The target is a DUF2750 domain-containing protein from Ferrimonas.

Target sequence: MINMNTVSDTVKRFVDATFEGRGFWGLTKGDEWVICDSAQFENADVLPLWSSESAAREHCVEEWEEYEVAMIPLEDFFEIWLNELNQDGVLIGCDWQLSLDGEEIDAMELAKLYQA

Starting binder, a nanobody numbered sequentially along its chain: QVKLEESGGGLVQAGGSLRLSCAASGSLVLVKSLGWFRQAPGKEREFVADISLGDGDTYYADSVKGRFTIYRDNYKNTVYLQMNSLKPEDTAVYYCNAEKISRGRQYWGQGTQVTVSS

A model of the two together, with the target as the first chain:
């Protein structure tokens, strides 16, 4: 269940840090980005992103050992990624810990927080 | 959106070769693989080959294994299908395809005609 009326402190900090850092960090192999299953919704996909390079790099272990960190600049996120994520129904995972158990938010709802 | 533009089709004698090109422009955001399908008149569109954007692994339909080779130029965002030892049964419209990671969504080019004469 998505709680669209309640934004956690984790998501707020993620927004602030990605705005200040001017981008998002994710995991890639070649040109393919890591996507996970949603913990909240059956048959929903999540793009896990981190607010710092070091936070993302901590996840390059075990099954993701051969992955690399890559940045999505803030401008590219809004100009390119947002539309694609929305069309595909892909949620954003915000600064997940190694348990991969964390906040998921709709991409369009996340985007609104940068205007607030 | 990714845009796919095929080229390289034409008429060729059986036993001959052709190389198809697919230029991918726009965004490759969340694209898992690029590849080729084909459709002969009166038949369903069928898979030919693809290449993973993640690890570069390639996959081929049994009917083309050993004769066709797919490869990618990452700098040009272009995928090629080298078709050797062509047979009349390879005659079809060949479509470039992009498969998205999420939910297996697929995007298509307009197609290029390949005609193999006996």
């Amino acid at each position: 269940m998505i709680n669209m009326n309640t934004v956690s402190d984790t998501v707020k900090r993620f927004v602030d840090a990605t705005f200040e850092g001017r981008g998002f960090w994710g995991l890639t192999k070649g040109d393919e980005w890591v996507i996970c299953d949603s913990a909240q919704f059956e048959n929903a996909d999540v793009l896990p992103l981190w607010s710092s390079e070091s936070a993302a790099r901590e996840h390059c272990v075990e099954e993701w050992e051969e992955y690399e960190v890559a940045m999505i600049p803030l401008e590219d996120f809004f100009e390119i990624w947002l539309n694609e994520l929305n069309q595909d129904g892909v949620l954003i995972g915000c600064d997940w810990q190694l348990s991969l158990d964390g906040e998921e938010i709709d991409a369009m709802e996340l985007a609104k927080l940068y205007q607030a | 959106q990714v845009k796919l533009e095929e080229s390289g089709g034409g008429l060729v004698q059986a036993g001959g070769s052709l190389r198809l090109s697919c230029a991918a422009s726009g965004s490759l955001v969340l694209v898992k693989s690029l590849g080729w399908f084909r459709q002969a008149p009166g038949k369903e569109r069928e898979f030919v080959a693809d290449i993973s954007l993640g690890d570069g692994d390639t996959y081929y339909a049994d009917s083309v294994k050993g004769r066709f080779t797919i490869y990618r130029d990452n700098y040009k965002n272009t995928v090629y299908l080298q078709m050797n030892s062509l047979k009349p049964e390879d005659t079809a419209v060949y479509y470039c395809n992009a498969e998205k990671i999420s939910r297996g969504r697929q995007y298509w080019g307009q197609g290029t005609q390949v005609t193999v004469s006996s």

Every structure described here, and every gain, loss or lack of change in binding, is a computational estimate rather than a measurement.

## Variant 1: V29I/L53F

In CDR1, Val29 rests against the target's helical Trp81 and Glu84. In CDR2, Leu53 lies against the target's Asp31 and shares a backbone hydrogen bond with it. Applied to the starting binder, V29I/L53F is predicted to be beneficial for binding, and this variant becomes the reference.

Ile29 also reaches the target's Ile80, while Phe53 keeps the leucine's contacts. Larger nonpolar side chains may cover more surface, but their contributions cannot be separated.

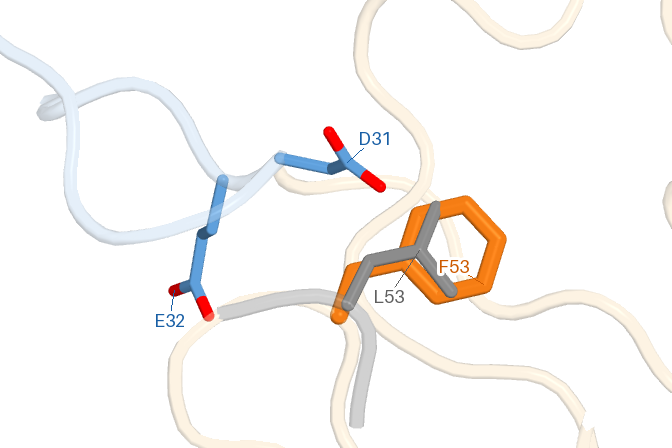
L53F beside target Asp31 and Glu32, with the old side chain gray, the new one orange and target residues blue. Only one of the repeated predictions is pictured each time, with dashes for its possible hydrogen bonds; the text counts only contacts that most of the models share.

## Variant 2: F53R

This substitution replaces the ring lying against the target's Asp31. Given F53R, the model expects diminished binding, so Phe53 stays.

Arg53 keeps the contacts and adds a salt bridge to Asp31, but the binder's Gln1 loses its backbone hydrogen bond to target Glu84. The ion pair may not repay the cost of desolvating and ordering a flexible, charged side chain.

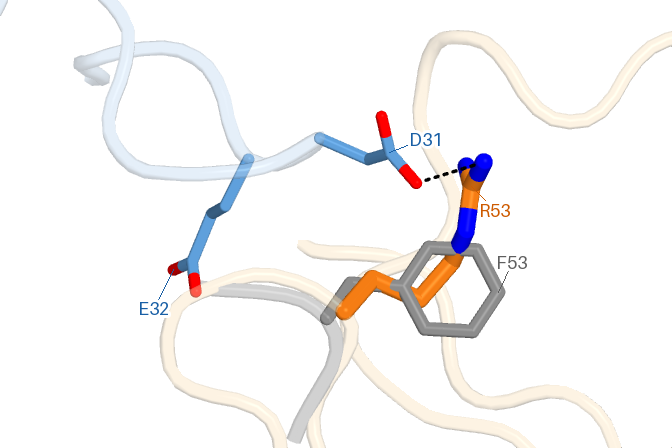
F53R with target Asp31 and Glu32.

## Variant 3: I101Q

Ile101, in CDR3, touches the target's Ile35. The predicted grip of the I101Q variant tightens, and it becomes the reference.

Gln101 lies along target Glu32 and hydrogen-bonds to the backbone of Trp33, which the binder's Leu30 now touches too. The amide probably helps by satisfying a backbone group, something isoleucine's side chain cannot do.

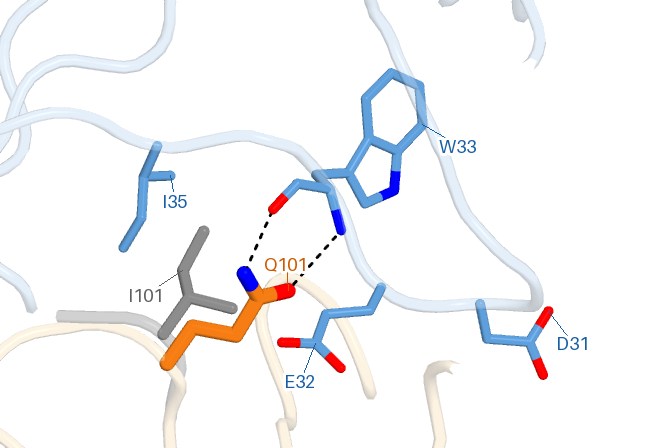
I101Q with target Asp31, Glu32, Trp33 and Ile35.

## Variant 4: K32R

The binder's Lys32, in CDR1, only grazes the target's Glu32. The computed call on K32R is neutral, and lysine is retained.

Arg32 forms a salt bridge with that glutamate. Competition from water may leave such a pair with little net value.

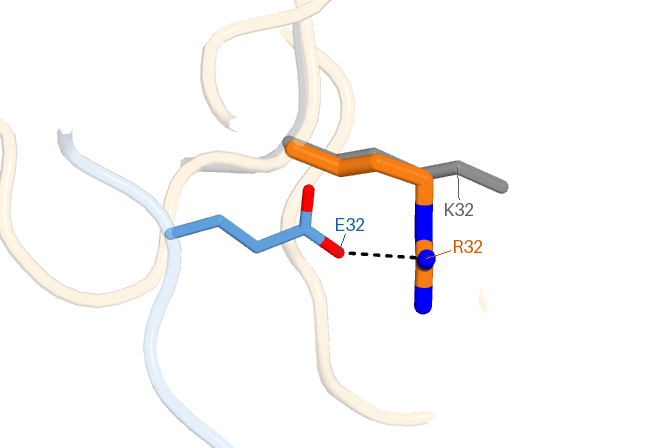
K32R with target Glu32.

## Variant 5: L30F/F53R/Q101W

Leu30 contacts the target's Trp33 and Trp81, Phe53 contacts Asp31, and Gln101 contacts Glu32 and Trp33. The predicted outcome of L30F/F53R/Q101W is a large loss, and the reference stands.

The binder cannot be placed reliably, so there are no new contacts to interpret. F53R is already unfavorable alone, and the bulky rings at 30 and 101 may add crowding.

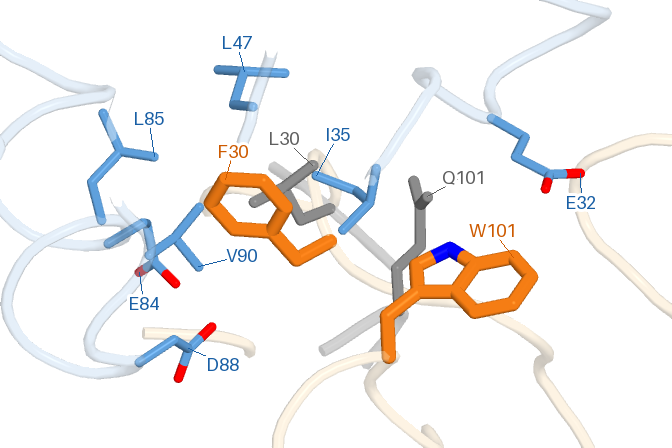
L30F/Q101W with target Glu32, Ile35, Leu47, Glu84, Leu85, Asp88 and Val90.

## Variant 6: Q101F/S102Y

In CDR3, Gln101 hydrogen-bonds to the target's Trp33 backbone, and Ser102 to Asp45 and the Asp88 backbone. With Q101F/S102Y installed, the nanobody is predicted to be a far inferior binder, and both substitutions are dropped.

Phe101 shifts to target Asp88 and Val90, while Tyr102 only brushes Ile35 and Asp37. The binder's Arg103 and Arg105 also lose hydrogen bonds, suggesting that the pair of rings displaces the loop.

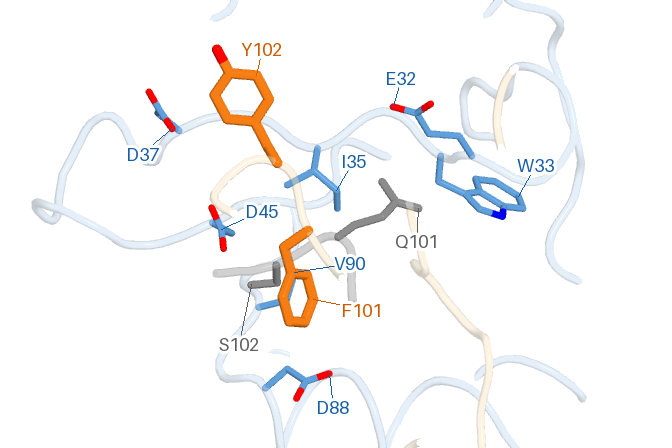
Q101F/S102Y with target Glu32, Trp33, Ile35, Asp37, Asp45, Asp88 and Val90.

## Variant 7: G54S/K100N

Gly54, in CDR2, makes backbone hydrogen bonds to target Gly30 and Glu32. Lys100, in CDR3, forms salt bridges with target Glu84 and Asp88. G54S/K100N is predicted to be strongly detrimental and is discarded.

Ser54 touches target Lys29 and Glu32 without those backbone bonds, and Asn100 offers only a hydrogen bond to Asp88. The binder's Leu30 leaves both target tryptophans. Lost charge pairing, an altered CDR2 backbone or both could be responsible.

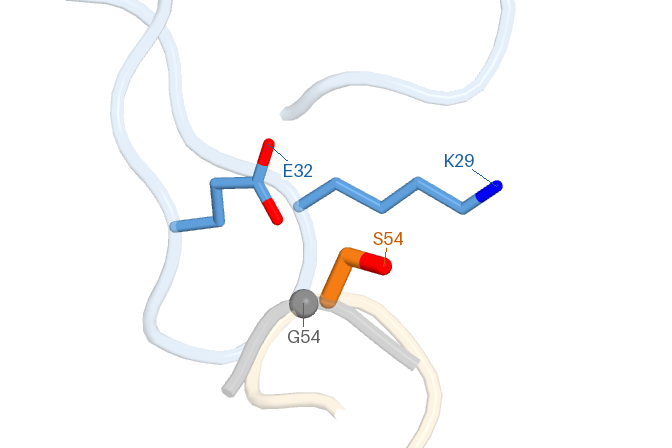
G54S with target Lys29 and Glu32.

## Variant 8: V31T/S52Y/S102A

Val31 (CDR1) and Ser52 (CDR2) skim the target's Asp31 and Glu32, respectively, while Ser102 hydrogen-bonds to Asp45 and Asp88. Given V31T/S52Y/S102A, the model expects essentially unaltered binding, so the reference is kept.

Thr31 remains marginal, Tyr52 finds no lasting partner, and Ala102 rests against Asp88. The binder's Lys76 gains a salt bridge to target Asp31. Positions 31 and 52 appear peripheral.

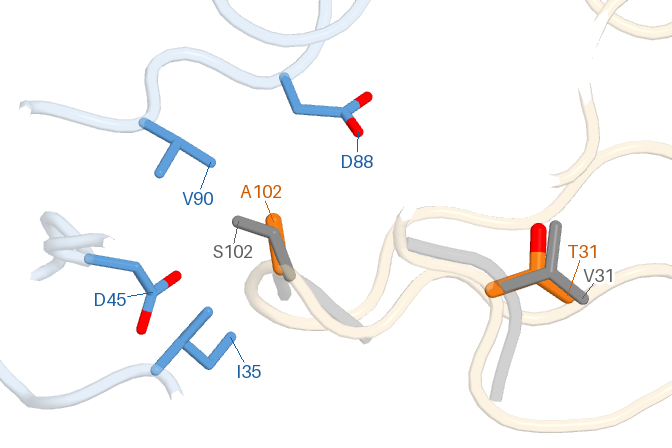
V31T/S102A with target Ile35, Asp45, Asp88 and Val90.

## Variant 9: L30V/S52G/F53L

Leu30 touches the target's Trp33 and Trp81, Ser52 is at the fringe of Glu32, and Phe53 lies against Asp31. The modelled grip of L30V/S52G/F53L loosens sharply, and the variant is set aside.

No dependable binding arrangement emerges. All three side chains shrink, and valine may fall short of the tryptophans, but the cause is unresolved.

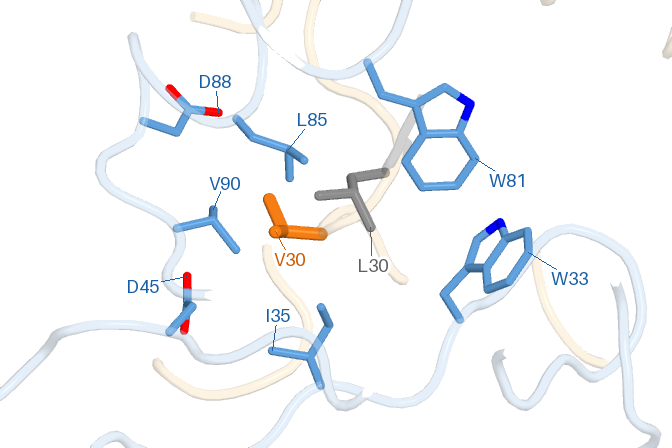
L30V with target Trp33, Ile35, Asp45, Trp81, Leu85, Asp88 and Val90.

## Variant 10: S102H/R103Y

Ser102 bonds to the target's Asp45 and Asp88, and its CDR3 neighbor Arg103 to the Asn43 backbone. The computed call on S102H/R103Y is strongly unfavorable, leaving the reference in place.

His102 contacts target Asp45, Asp88 and Val90, and Tyr103 contacts Asn43 and Asp45, each making a hydrogen bond. The binder's Arg105 loses its bond to target Gln87. The new contacts do not explain the loss, though removing a positive charge near aspartates may contribute.

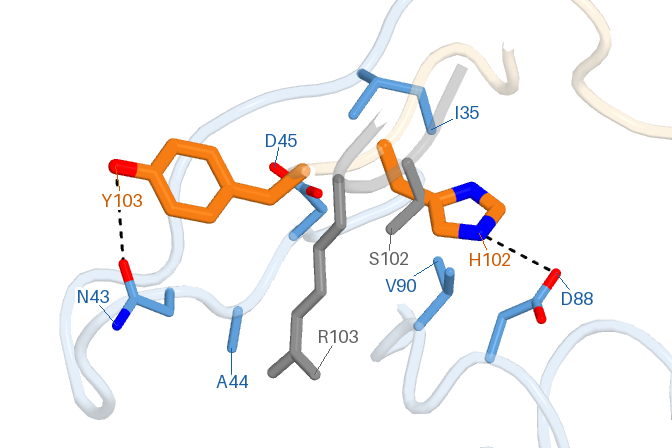
S102H/R103Y with target Ile35, Asn43, Ala44, Asp45, Asp88 and Val90.

## Variant 11: V31T/S52R/S102A

Val31 and Ser52 make glancing contact with the target's Asp31 and Glu32, and Ser102 bonds to Asp45 and Asp88. The predicted outcome of V31T/S52R/S102A is no appreciable change, and it is not adopted.

Thr31 and Ala102 behave as in variant 8, and the binder's Lys100 loses its salt bridge to Asp88. Arg52 has no stable partner, so a positive charge alone seems insufficient, even near acidic residues.

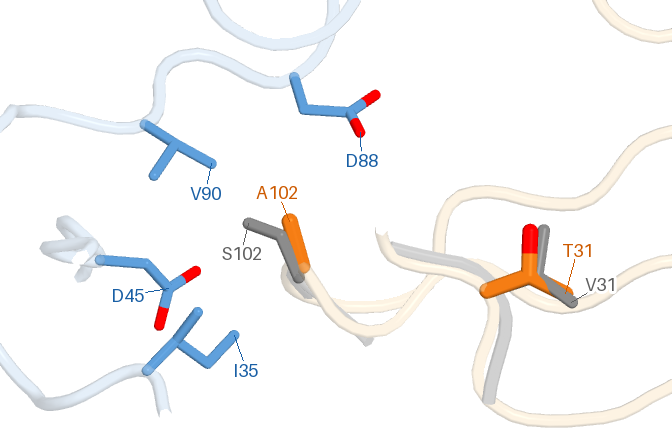
V31T/S102A with target Ile35, Asp45, Asp88 and Val90.

## Variant 12: S102A

This substitution removes only the hydroxyl of Ser102, the residue bonded to target Asp45 and Asp88. With S102A installed, the nanobody is expected to be an equivalent binder, and the reference is unchanged.

Ala102 sits against Asp88, and the binder's Arg103 loses its bond to target Asn43. The serine's hydrogen bonds appear dispensable, so small size may matter more here than polarity.

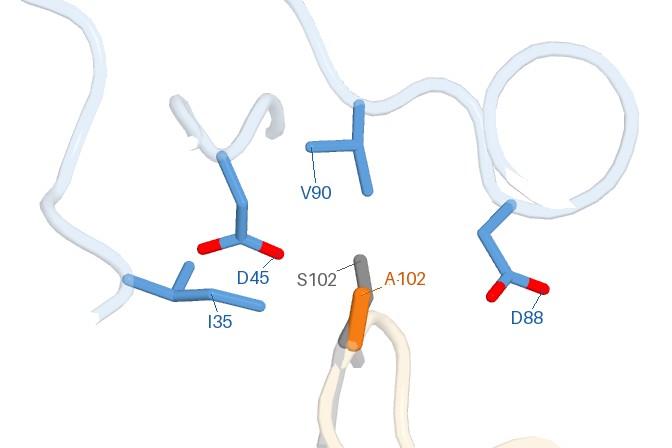
S102A with target Ile35, Asp45, Asp88 and Val90.

## Variant 13: I29Q/V31E/Q101T

Ile29 covers the target's Ile80, Trp81 and Glu84, Val31 grazes Asp31, and Gln101 bonds to Trp33. I29Q/V31E/Q101T is predicted to be highly detrimental and is not kept.

The model settles on no reliable complex. Plausible causes include polarity at a nonpolar contact, added negative charge near acidic residues, and a threonine too short to reach the Trp33 backbone.

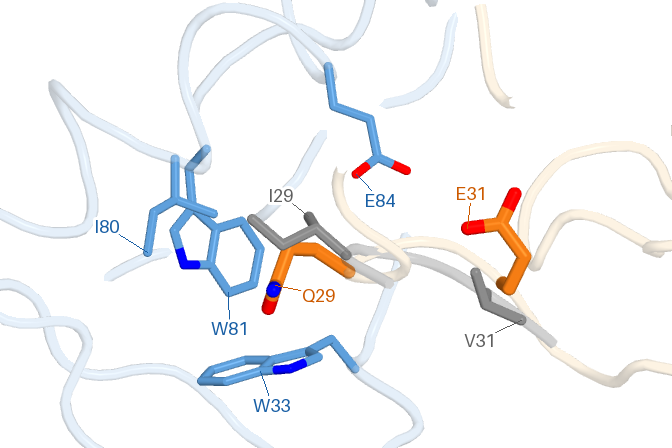
I29Q/V31E with target Trp33, Ile80, Trp81 and Glu84.

## Variant 14: I29Y/F53D/R105H

Ile29 lies against the target's helix and Phe53 against Asp31. Arg105, in CDR3, pairs with target Asp88 and bonds to the Gln87 backbone. Given I29Y/F53D/R105H, the model expects greatly diminished binding, so the reference holds.

Tyr29 touches only Trp81, Asp53 brings its negative charge close to Asp31, and His105 merely rests against Asp88. Repulsion and a poorer fit to the helix are both plausible contributors.

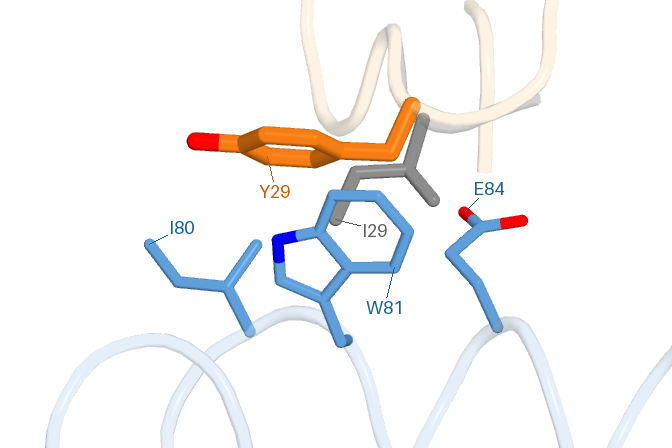
I29Y with target Ile80, Trp81 and Glu84.

## Variant 15: I29V/S102A/R105I

Ile29 contacts the target's Ile80, Trp81 and Glu84, Ser102 bonds to Asp45 and Asp88, and Arg105 to Gln87 and Asp88. The predicted grip of I29V/S102A/R105I tightens, making it the new reference.

Val29, the original residue, gives up Ile80, while Ala102 and Ile105 both lie against Asp88. The binder's Leu30 and Gln101 gain contact with target Ile35, so closer packing may outweigh the lost polar bonds. Because S102A alone is neutral, the gain probably involves I29V, R105I or the combination.

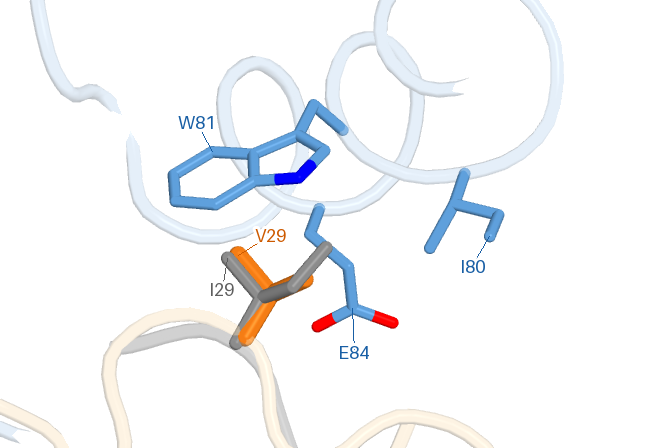
I29V with target Ile80, Trp81 and Glu84.

## Variant 16: V29I/L30I/R103E

Val29 touches the target's Trp81 and Glu84, and Leu30 touches Trp33, Ile35 and Trp81. Arg103 now forms salt bridges with target Asp37 and Asp45. The computed call on V29I/L30I/R103E is strongly unfavorable, and the reference stands.

Ile29 keeps the valine's contacts, but Ile30 trades the hydrophobic cluster for Asp88, and Glu103 faces the like charge of Asp45. Since earlier references accommodate Ile29, the other two substitutions are likelier causes.

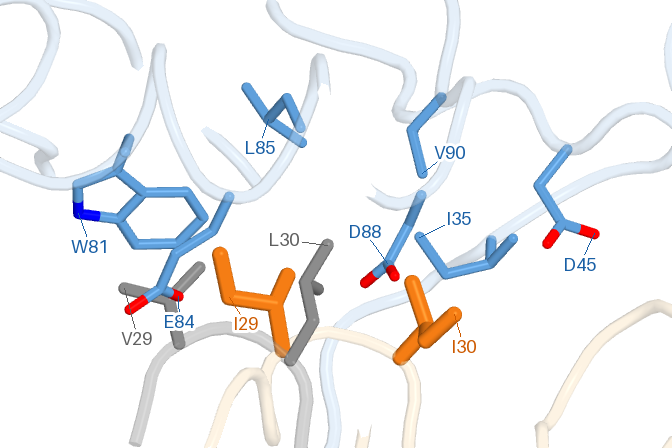
V29I/L30I with target Ile35, Asp45, Trp81, Glu84, Leu85, Asp88 and Val90.

## Variant 17: F53P/K100R

Phe53 shares a backbone hydrogen bond with the target's Asp31, and Lys100 bridges Glu84 and Asp88. The predicted outcome of F53P/K100R is a large loss, so neither is carried forward.

Arg100 preserves both salt bridges. Pro53 scarcely reaches Asp31, and the binder's Gly54 loses its bond to target Glu32. Proline, which lacks a backbone NH and restricts loop shape, is the likelier cause, although it is not tested alone.

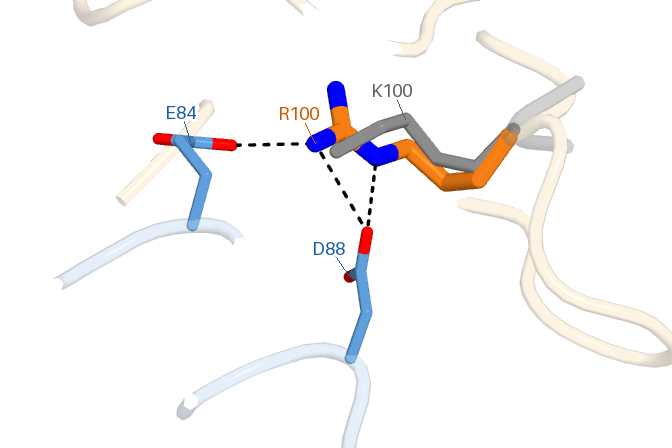
K100R with target Glu84 and Asp88.

## Variant 18: S27T/S52L/G54Y

Ser27, in CDR1, touches the target's Glu84, Ser52 skims Glu32, and Gly54 bonds to Glu32 through its backbone. With S27T/S52L/G54Y installed, the nanobody is predicted to be an inferior binder, and the reference is retained.

Thr27 moves to target Ile80, and Leu52 makes no persistent contact. Tyr54 reaches target Lys29, Glu32, Glu66 and Tyr67 but loses the backbone bond, as Ser54 does. This loop may favor glycine's conformational freedom over extra contacts.

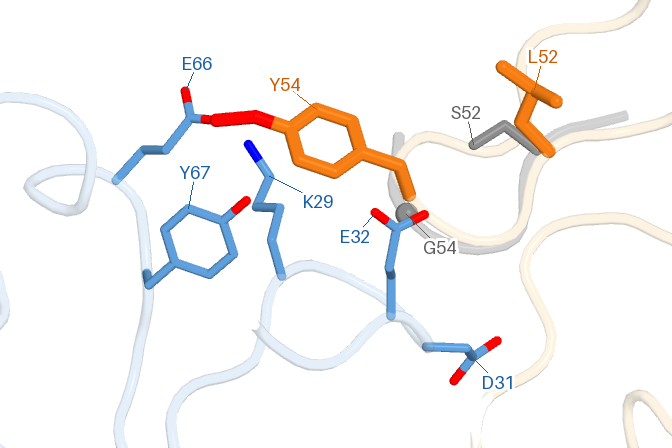
S52L/G54Y with target Lys29, Asp31, Glu32, Glu66 and Tyr67.

## What the predictions favor

The best design is variant 15, which differs from the start by L53F/I101Q/S102A/R105I. It has a confidently modelled interface and is predicted to bind far better than the starting nanobody.

Final sequence: QVKLEESGGGLVQAGGSLRLSCAASGSLVLVKSLGWFRQAPGKEREFVADISFGDGDTYYADSVKGRFTIYRDNYKNTVYLQMNSLKPEDTAVYYCNAEKQARGIQYWGQGTQVTVSS

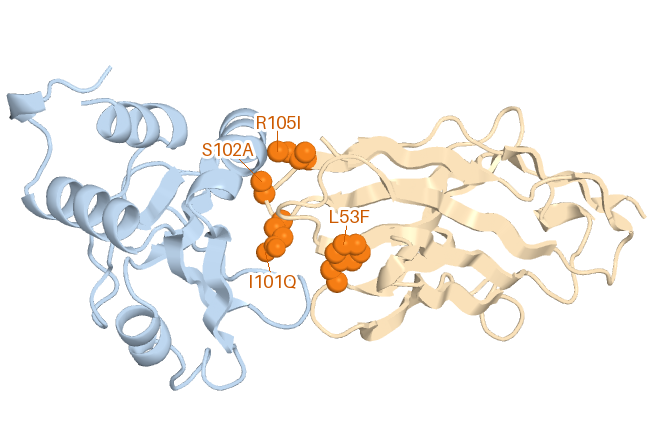
The whole final complex, with the target pale blue, the binder pale orange and side chains that differ from the start as orange spheres.

The predictions favor a binder that fits the target's hydrophobic patch and complements the acidic residues around it. Position 29 suits valine or isoleucine against Trp81, and position 30 suits leucine among Trp33, Ile35 and Trp81. Phe53 and Gly54 engage the target's Asp31 and Glu32 through backbone hydrogen bonds, supported by a salt bridge from framework Arg72 to Asp31.

In CDR3, the favored pattern is lysine at 100 facing target Glu84 and Asp88, glutamine at 101 for the Trp33 backbone, a small residue at 102, and arginine at 103 facing Asp37 and Asp45. Position 105 accommodates isoleucine without a salt bridge, while 31, 32 and 52 appear to offer little.

The predictions argue against arginine at 53 and, with less certainty because these substitutions come in groups, against rings at 101 and 102, acidic residues facing target aspartates, proline at 53, and replacing Leu30 or Gly54. An added salt bridge is not enough by itself: the favored designs preserve both nonpolar packing and backbone hydrogen bonds.